Antibody substitutions against signal recognition particle 9 kDa protein

The target is the signal recognition particle 9 kDa protein of Nyssorhynchus: MVFVKSWEDFEIAAENMYMANPCQCRFTMKYTHARGAVVLKLTDNSKCVQYKTEVLSELKRIEKFSGNLIQMMASRE

The starting antibody Fv, with VH and VL each numbered sequentially: VH: QVQLVQSGAEVKKPGASVKVSCKAFGYNFRNYGIHWVRQAPGQGLEWVGWISNNVDKTNYAQKFQGRVTMTRDTSISTAYMELSRLRSDDTAVYYCARIRGFRDALAIWGQGTMVTVSS VL: DIQMTQSPSSVSASVGDRVTIACRASESIDSDLNWYQQRPGKAPQLLIYAAKRLQSGVPSRFSGSGSGTDFTLTINSLQPEDFATYYCQQSDDYPFTFGGGTKLEIK

In silico complex, binder last:
């Protein structure tokens, strides 16, 4: 399990992982109210990339990314 | 290889309609929406609108609202743009394009379809 | 709608020169700024996405910078194939909008 330090690194790594193995990828986003943090995770059967942020101004770009990814993952065959 | 192939040039009179097709190759058509961009002769690029990869969600630039309809047929991996009530200032090359991936940058472009509107 | 103002409208340069092109958004678009190259008679081609990320297959002499409202495209050591028109474009919100273009001409 690897936490990346920047949003840009997460986004690039997540795209590379998804494009290499789209059928095996699972995405989760957790909000921890007590900590005021959002954790994003993309994993396949062998690798995992995570990003954590407590910065509220990042939420809009995170929601945009997450929506695009979920739409791609949920598309009909 | 990933590509978008568009229908051929069209010549139309004012008041008519035109329907341009855009066939996708080399990727799962269901995973990506299609954007449409036009360019009048000697002019810049102008976004016309977009149709999503899920059930018929669209977004059109304001100036085309009510005159443009974007559709798709996933069984033949083809997107369509229909523009009605044509005017001479609709003369342009019309491109279809697909986003790169997670960012909405337009990485894959069709070859363009010239639509000429003349009386 | 988010307006994209691109400058200059044209630039004349020689092979080997360094060229910069500016693009400004009417409101913050974070890093959702893309650059396209269009050769005469051809479809546009994506050069840079997310303000500074190089599209696959694009030569490293192209670079982008900026965030928020002010962005630049830089071409280091201009080559003959780089004489084209360049467009910036925001993809932060619909409708997507383009700058007016910068025609790069051989001196």
């Amino acid at each position: 399990m690897v936490f990346v330090k920047s949003w840009e690194d997460f986004e690039i790594a997540a795209e590379n992982m998804y494009m290499a193995n789209p059928c095996q990828c699972r995405f989760t986003m957790k909000y921890t109210h007590a900590r005021g943090a959002v954790v994003l995770k993309l994993t396949d059967n062998s690798k995992c990339v995570q990003y954590k942020t407590e910065v509220l101004s990042e939420l809009k770009r995170i929601e945009k990314f997450s929506g695009n990814l979920i739409q791609m993952m949920a598309s009909r065959e | 290889q990933v590509q978008l192939v568009q229908s051929g040039a069209e010549v139309k009179k004012p008041g008519a309609s035109v329907k341009v097709s855009c066939k996708a190759f080399g990727y799962n058509f269901r995973n990506y929406g299609i954007h449409w961009v036009r360019q009048a002769p000697g002019q810049g690029l102008e976004w016309v609108g977009w149709i999503s990869n899920n059930v018929d969600k669209t977004n059109y630039a304001q100036k085309f609202q009510g005159r443009v309809t974007m559709t798709r047929d996933t069984s033949i991996s083809t997107a369509y743009m229909e523009l009605s009530r044509l005017r001479s200032d609709d003369t342009a090359v019309y491109y279809c394009a697909r986003i790169r991936g997670f960012r909405d940058a337009l990485a894959i472009w069709g070859q363009g379809t010239m639509v000429t509107v003349s009386s | 709608d988010i307006q994209m103002t691109q400058s200059p409208s044209s630039v004349s340069a020689s092979v080997g020169d360094r060229v910069t092109i500016a693009c400004r958004a009417s409101e913050s678009i974070d890093s959702d700024l893309n650059w396209y190259q269009q050769r005469p008679g051809k479809a546009p081609q994506l050069l840079i996405y997310a303000a500074k990320r190089l599209q696959s297959g694009v030569p490293s002499r192209f670079s982008g910078s900026g965030s928020g409202t002010d962005f630049t495209l830089t071409i280091n050591s201009l080559q003959p194939e780089d004489f084209a028109t360049y467009y910036c474009q925001q993809s932060d919100d619909y409708p997507f909008t383009f700058g007016g273009g910068t025609k790069l001409e051989i001196k």

All structures and effects described here come from computation, and none has been measured experimentally.

1. What does arginine do in place of VH Ile99, a CDR-H3 residue with no steady hold on the target? It is expected to enhance affinity and is carried forward. The arginine lies against target Asn68 and hydrogen-bonds to it, probably because it has the reach and polar tip that isoleucine lacks.

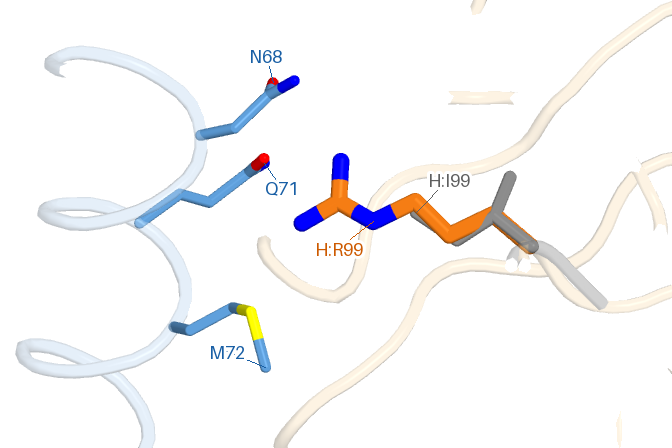
Arginine (orange) in place of VH Ile99 (gray), with target Asn68, Gln71 and Met72 (blue). The close-ups each come from a single predicted structure, whose polar contacts are dashed; the description keeps to bonds found in a majority of the models.

2. Can asparagine in place of VH Arg99 serve as the partner for target Asn68? This variant is expected to reduce affinity sharply. No reliable model of the complex emerges, but asparagine may be too short to span the gap.

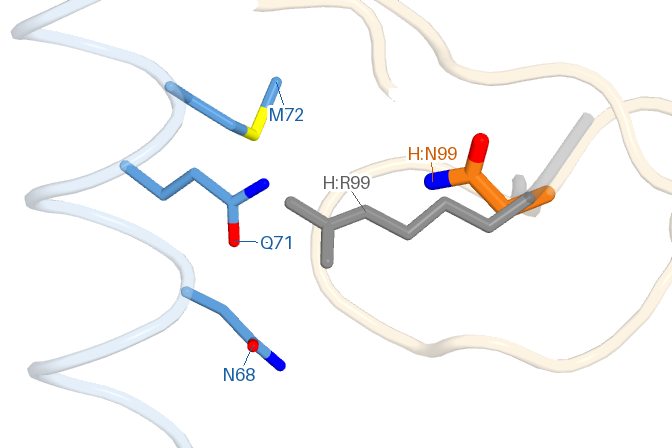
Asparagine in place of VH Arg99, with target Asn68, Gln71 and Met72.

3. What if VH takes glycine in place of Ser52, glutamine in place of Asn54, asparagine in place of Phe102 and serine in place of Arg103? The first two, in CDR-H2, graze target Gln71. In CDR-H3, Phe102 nestles among target Glu15, Tyr18, Met19, Phe65, Leu69 and Met72, while Arg103 forms a salt bridge with target Glu11. Together the substitutions are expected to reduce affinity greatly, and the antibody's placement is uncertain. Losing hydrophobic packing and a charge pair is a plausible cause, though no single substitution can be blamed.

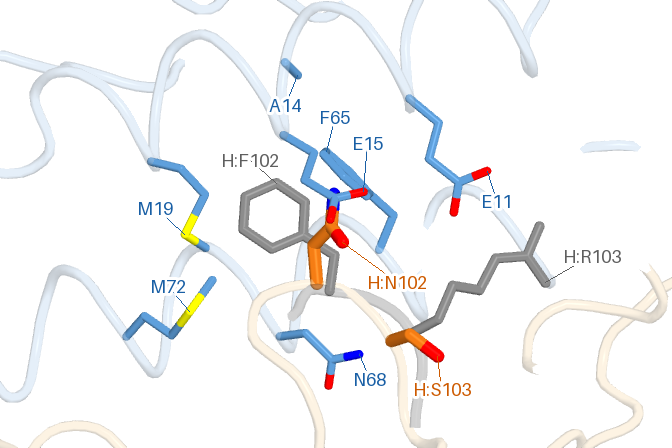
Asparagine and serine in place of VH Phe102 and Arg103, with target residues including Glu11, Phe65 and Met72.

4. How about changing only the residue that meets target Glu11, with threonine in place of VH Arg103? That is expected to reduce affinity steeply. There is no dependable structure to inspect, but a short, neutral side chain cannot keep the salt bridge, which suggests that this pairing matters.

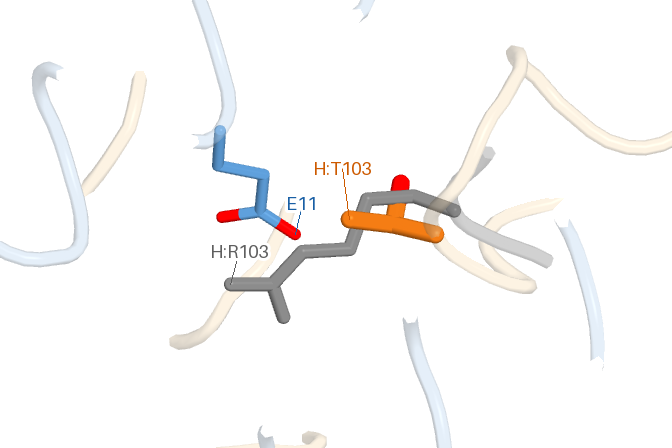
Threonine in place of VH Arg103, with target Glu11.

5. Does it matter if threonine stands in place of VH Trp50, a CDR-H2 residue without lasting target contact? Predicted affinity is about the same, and tryptophan stays. Threonine makes no steady contact either, which probably explains the tolerance.

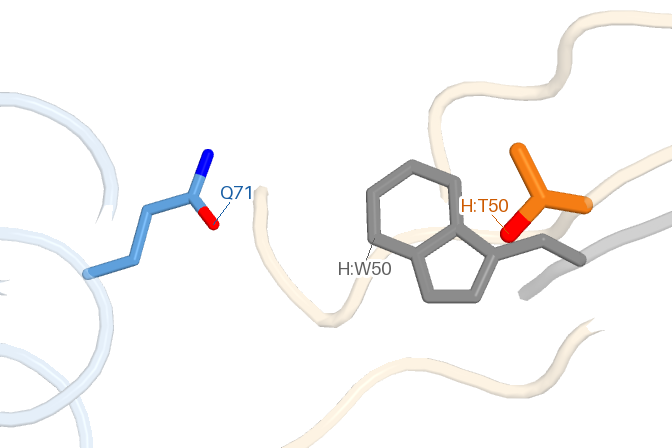
Threonine in place of VH Trp50, with target Gln71.

6. What follows from lysine in place of VL Asp92, in CDR-L3, whose backbone hydrogen-bonds to target Lys64? The charge reversal is expected to reduce affinity severely. The new contacts cannot be assigned, but repulsion from target Lys60 and Lys64 is a likely reason.

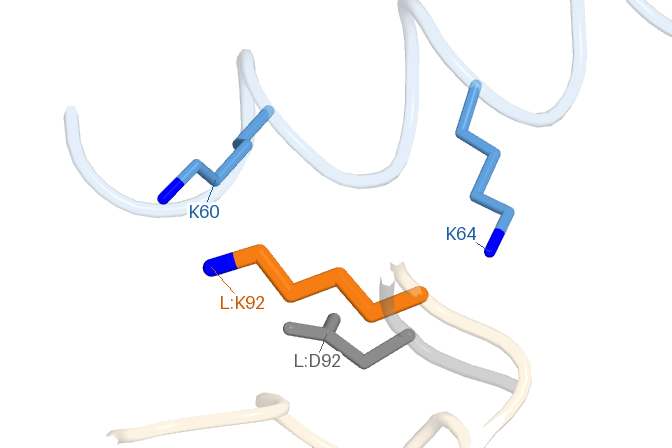
Lysine in place of VL Asp92, with target Lys60 and Lys64.

7. And alanine in place of VH Arg100, the CDR-H3 residue salt-bridged to target Glu15? It is expected to reduce affinity. The modelled arrangement is unreliable, though the loss presumably reflects leaving that glutamate without its positive partner.

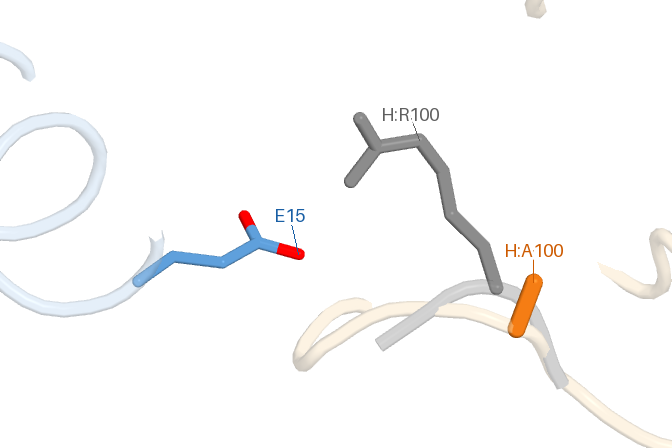
Alanine in place of VH Arg100, with target Glu15.

8. What comes of combining serine in place of VH Asn31, leucine in place of VH Phe102, asparagine in place of VH Asp104 and aspartate in place of VL Ser91? Asn31 skims target Met72, Ser75 and Arg76, and Phe102 fills the hydrophobic patch. Asp104 brushes target Lys64 and Asn68, while the Ser91 backbone bonds to that lysine. The combination is expected to enhance affinity and becomes the best design so far. VH Ser31 hydrogen-bonds to target Ser75, and VH Leu102 keeps much of the packing, along with backbone bonds to target Glu15 and Asn68. VL Asp93 gains a salt bridge to target Lys60, while VH Asn53 loses a bond to target Ser75. Extra negative charge near the lysines may help, but the contributions cannot be separated.

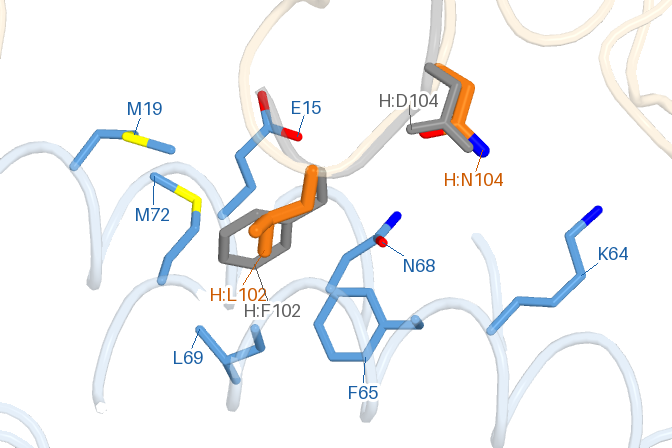
Leucine and asparagine in place of VH Phe102 and Asp104, with target residues including Phe65, Asn68 and Leu69.

9. What happens with phenylalanine in place of VH Tyr32, which rests on target Met72 from CDR-H1? Affinity is expected to hold roughly level, so tyrosine remains. The new ring touches target Met19 as well as Met72, and the hydroxyl appears dispensable.

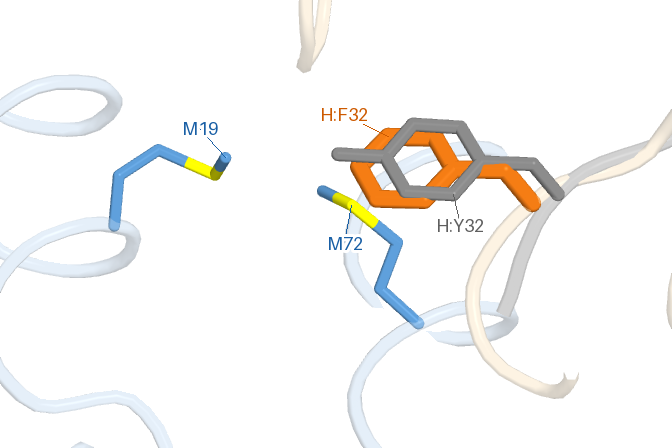
Phenylalanine in place of VH Tyr32, with target Met19 and Met72.

10. How does leucine fare in place of VH Asn54, which lightly touches target Gln71 and Ser75? Little change in affinity is predicted, and the variant is set aside. Leucine packs against Gln71, but that contact apparently adds little in this setting.

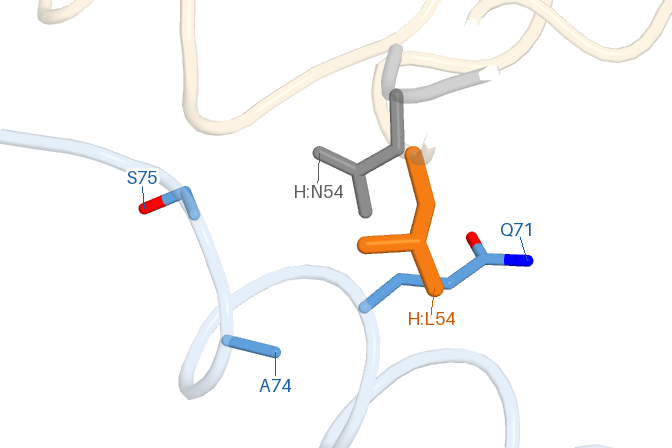
Leucine in place of VH Asn54, with target Gln71, Ala74 and Ser75.

11. Would tyrosine in place of VH Arg100 suit its salt-bridge partner, target Glu15? The substitution is expected to reduce affinity. Tyrosine hardly reaches the glutamate, and VH Arg99 and Leu102 each lose a contact with target Asn68. Since small alanine and large tyrosine both fall short, charge is probably what counts here.

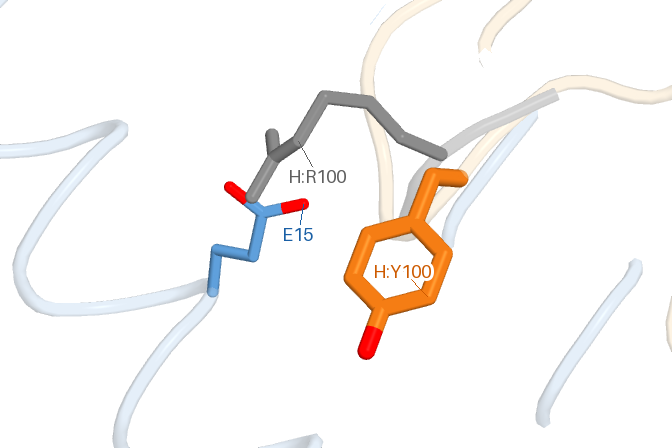
Tyrosine in place of VH Arg100, with target Glu15.

12. What if the ring against target Met72 gives way to a branched chain, with isoleucine in place of VH Tyr32? Expected affinity scarcely moves, and tyrosine is retained. Isoleucine still leans on Met72, so aromatic character seems unnecessary, although two CDR-H3 contacts with target Asn68 drop away.

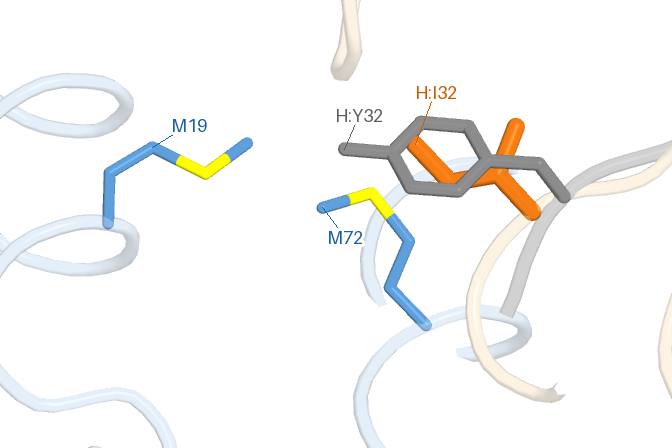
Isoleucine in place of VH Tyr32, with target Met19 and Met72.

13. What is the effect of tyrosine in place of VL Asp91, whose backbone bonds to target Lys64? It is expected to reduce affinity by a wide margin, and it yields no trustworthy complex. Serine and aspartate both support the backbone bond, so the bulky ring may distort CDR-L3.

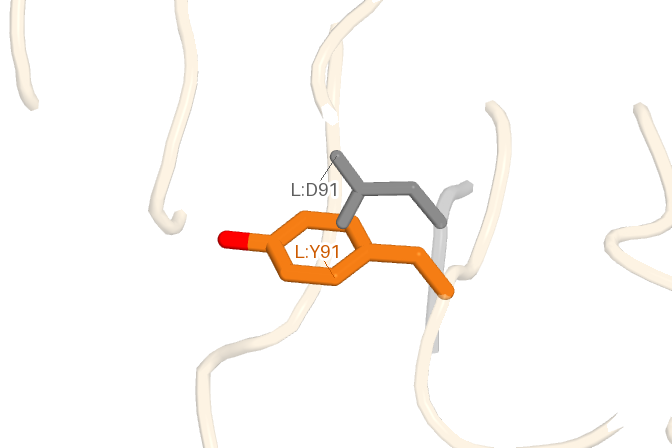
Tyrosine in place of VL Asp91, with no target residue near enough to draw.

14. Does lysine in place of VH Asn28, a CDR-H1 residue just brushing target Ser75 and Arg76, make a difference? Predicted affinity is essentially unchanged, and asparagine stays. Lysine makes the same glancing contacts, probably because the position lies at the rim.

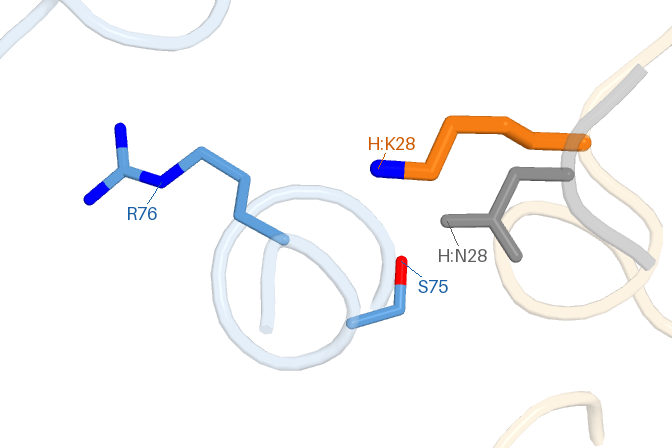
Lysine in place of VH Asn28, with target Ser75 and Arg76.

15. How about glycine in place of VH Tyr32, the residue covering target Met72? This is expected to reduce affinity. Glycine loses that packing and only grazes target Gln71. With phenylalanine and isoleucine both tolerated, the position seems to need hydrophobic bulk.

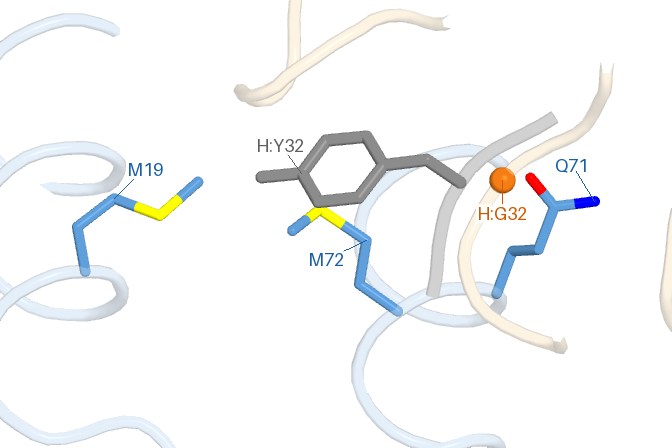
Glycine in place of VH Tyr32, with target Met19, Gln71 and Met72.

16. What does glycine do in place of VH Asp56, a CDR-H2 residue with no stable target contact? It is expected to enhance affinity and joins the best design so far. Glycine makes no steady contact either. Elsewhere, VH Ser52 gains a hydrogen bond to target Gln71, VH Arg99 loses one to target Asn68, and target Met72 trades contact with VH Leu102 for VH Ser31. These mixed shifts do not clearly explain the gain, though glycine may let the loop settle differently.

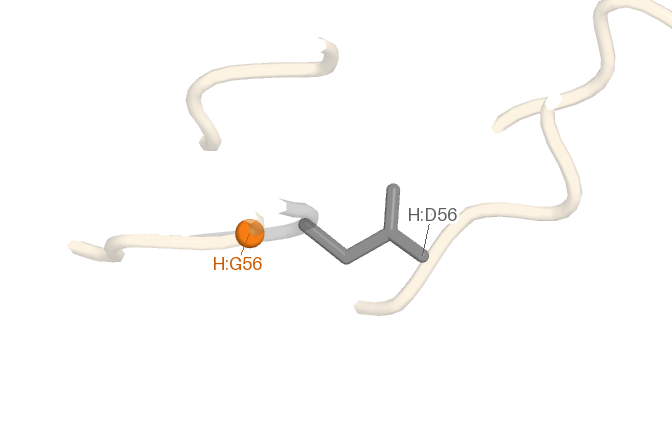
Glycine in place of VH Asp56, with no target residue near enough to draw.

17. With VH Gly56 present, what comes of leucine in place of VH Asn54, which still only skims target Gln71 and Ser75? Now it is expected to enhance affinity, and it is kept. Leucine packs against both residues, and VH Arg30 meets target Ser75 and bonds to its backbone, although VH Ser52 loses its bond to target Gln71. The nearby glycine probably lets leucine fit better, so a neutral substitution can merit another look once its surroundings change.

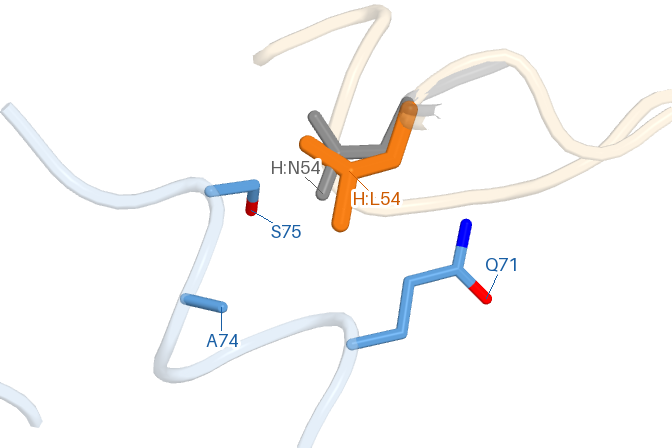
Leucine in place of VH Asn54, with target Gln71, Ala74 and Ser75.

18. What results from arginine in place of VH Ser31, histidine in place of VH Arg99, phenylalanine in place of VH Leu102 and serine in place of VL Asp91? On the target, the outgoing residues respectively meet Met72 and Ser75, Asn68, the hydrophobic patch, and Lys64. The set is expected to reduce affinity greatly. VH Arg31 and Phe102 both pack against the target, but VH His99 loses target Asn68, VL Ser91 loses the bond to target Lys64, and VH Arg30 releases target Ser75. The backbone bond from VH position 102 to target Glu15 also disappears. These losses may outweigh the packing, though no substitution is isolated as the cause.

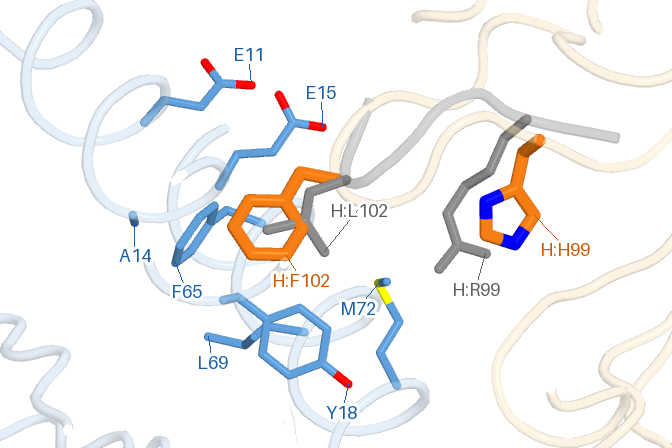
Phenylalanine and histidine in place of VH Leu102 and Arg99, with target residues including Glu15, Tyr18, Phe65 and Met72.

The best design overall is variant 17, carrying VH Ser31, Leu54, Gly56, Arg99, Leu102 and Asn104 with VL Asp91. It is expected to enhance affinity greatly over the start, and its interface is modelled with moderate confidence.

Its sequence: VH: QVQLVQSGAEVKKPGASVKVSCKAFGYNFRSYGIHWVRQAPGQGLEWVGWISNLVGKTNYAQKFQGRVTMTRDTSISTAYMELSRLRSDDTAVYYCARRRGLRNALAIWGQGTMVTVSS VL: DIQMTQSPSSVSASVGDRVTIACRASESIDSDLNWYQQRPGKAPQLLIYAAKRLQSGVPSRFSGSGSGTDFTLTINSLQPEDFATYYCQQDDDYPFTFGGGTKLEIK

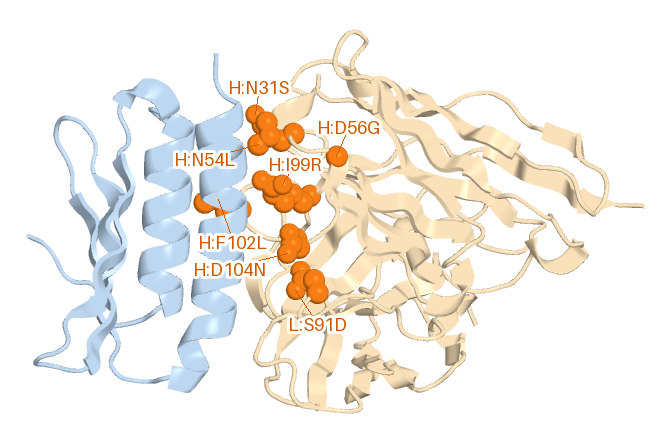
The final complex, with the target pale blue, the antibody pale orange and the side chains that differ from the start as orange spheres.

What, then, does this target want from a binder? The predictions favor a hydrophobic center, with leucine or phenylalanine at VH 102 against target Phe65, Leu69 and Met72, and a sizeable hydrophobic side chain at VH 32 on that methionine. Beside it, they favor a long hydrogen-bond donor, VH Arg99, reaching target Asn68.

Around this center they favor complementary charges. VH Arg100 and Arg103 pair with target Glu15 and Glu11, VL Lys52 and Arg53 face the target's acidic patch at Glu8 and Glu11, and the aspartates at VL 91 to 93 face target Lys60 and Lys64. Near target Gln71 and Ser75, the preferred arrangement is VH Leu54 accompanied by Gly56, with hydrogen bonds from VH Arg30 and Ser31. The predictions argue against removing the CDR-H3 arginines, stripping the side chain from VH 32, or placing bulk at VL 91 or positive charge at VL 92.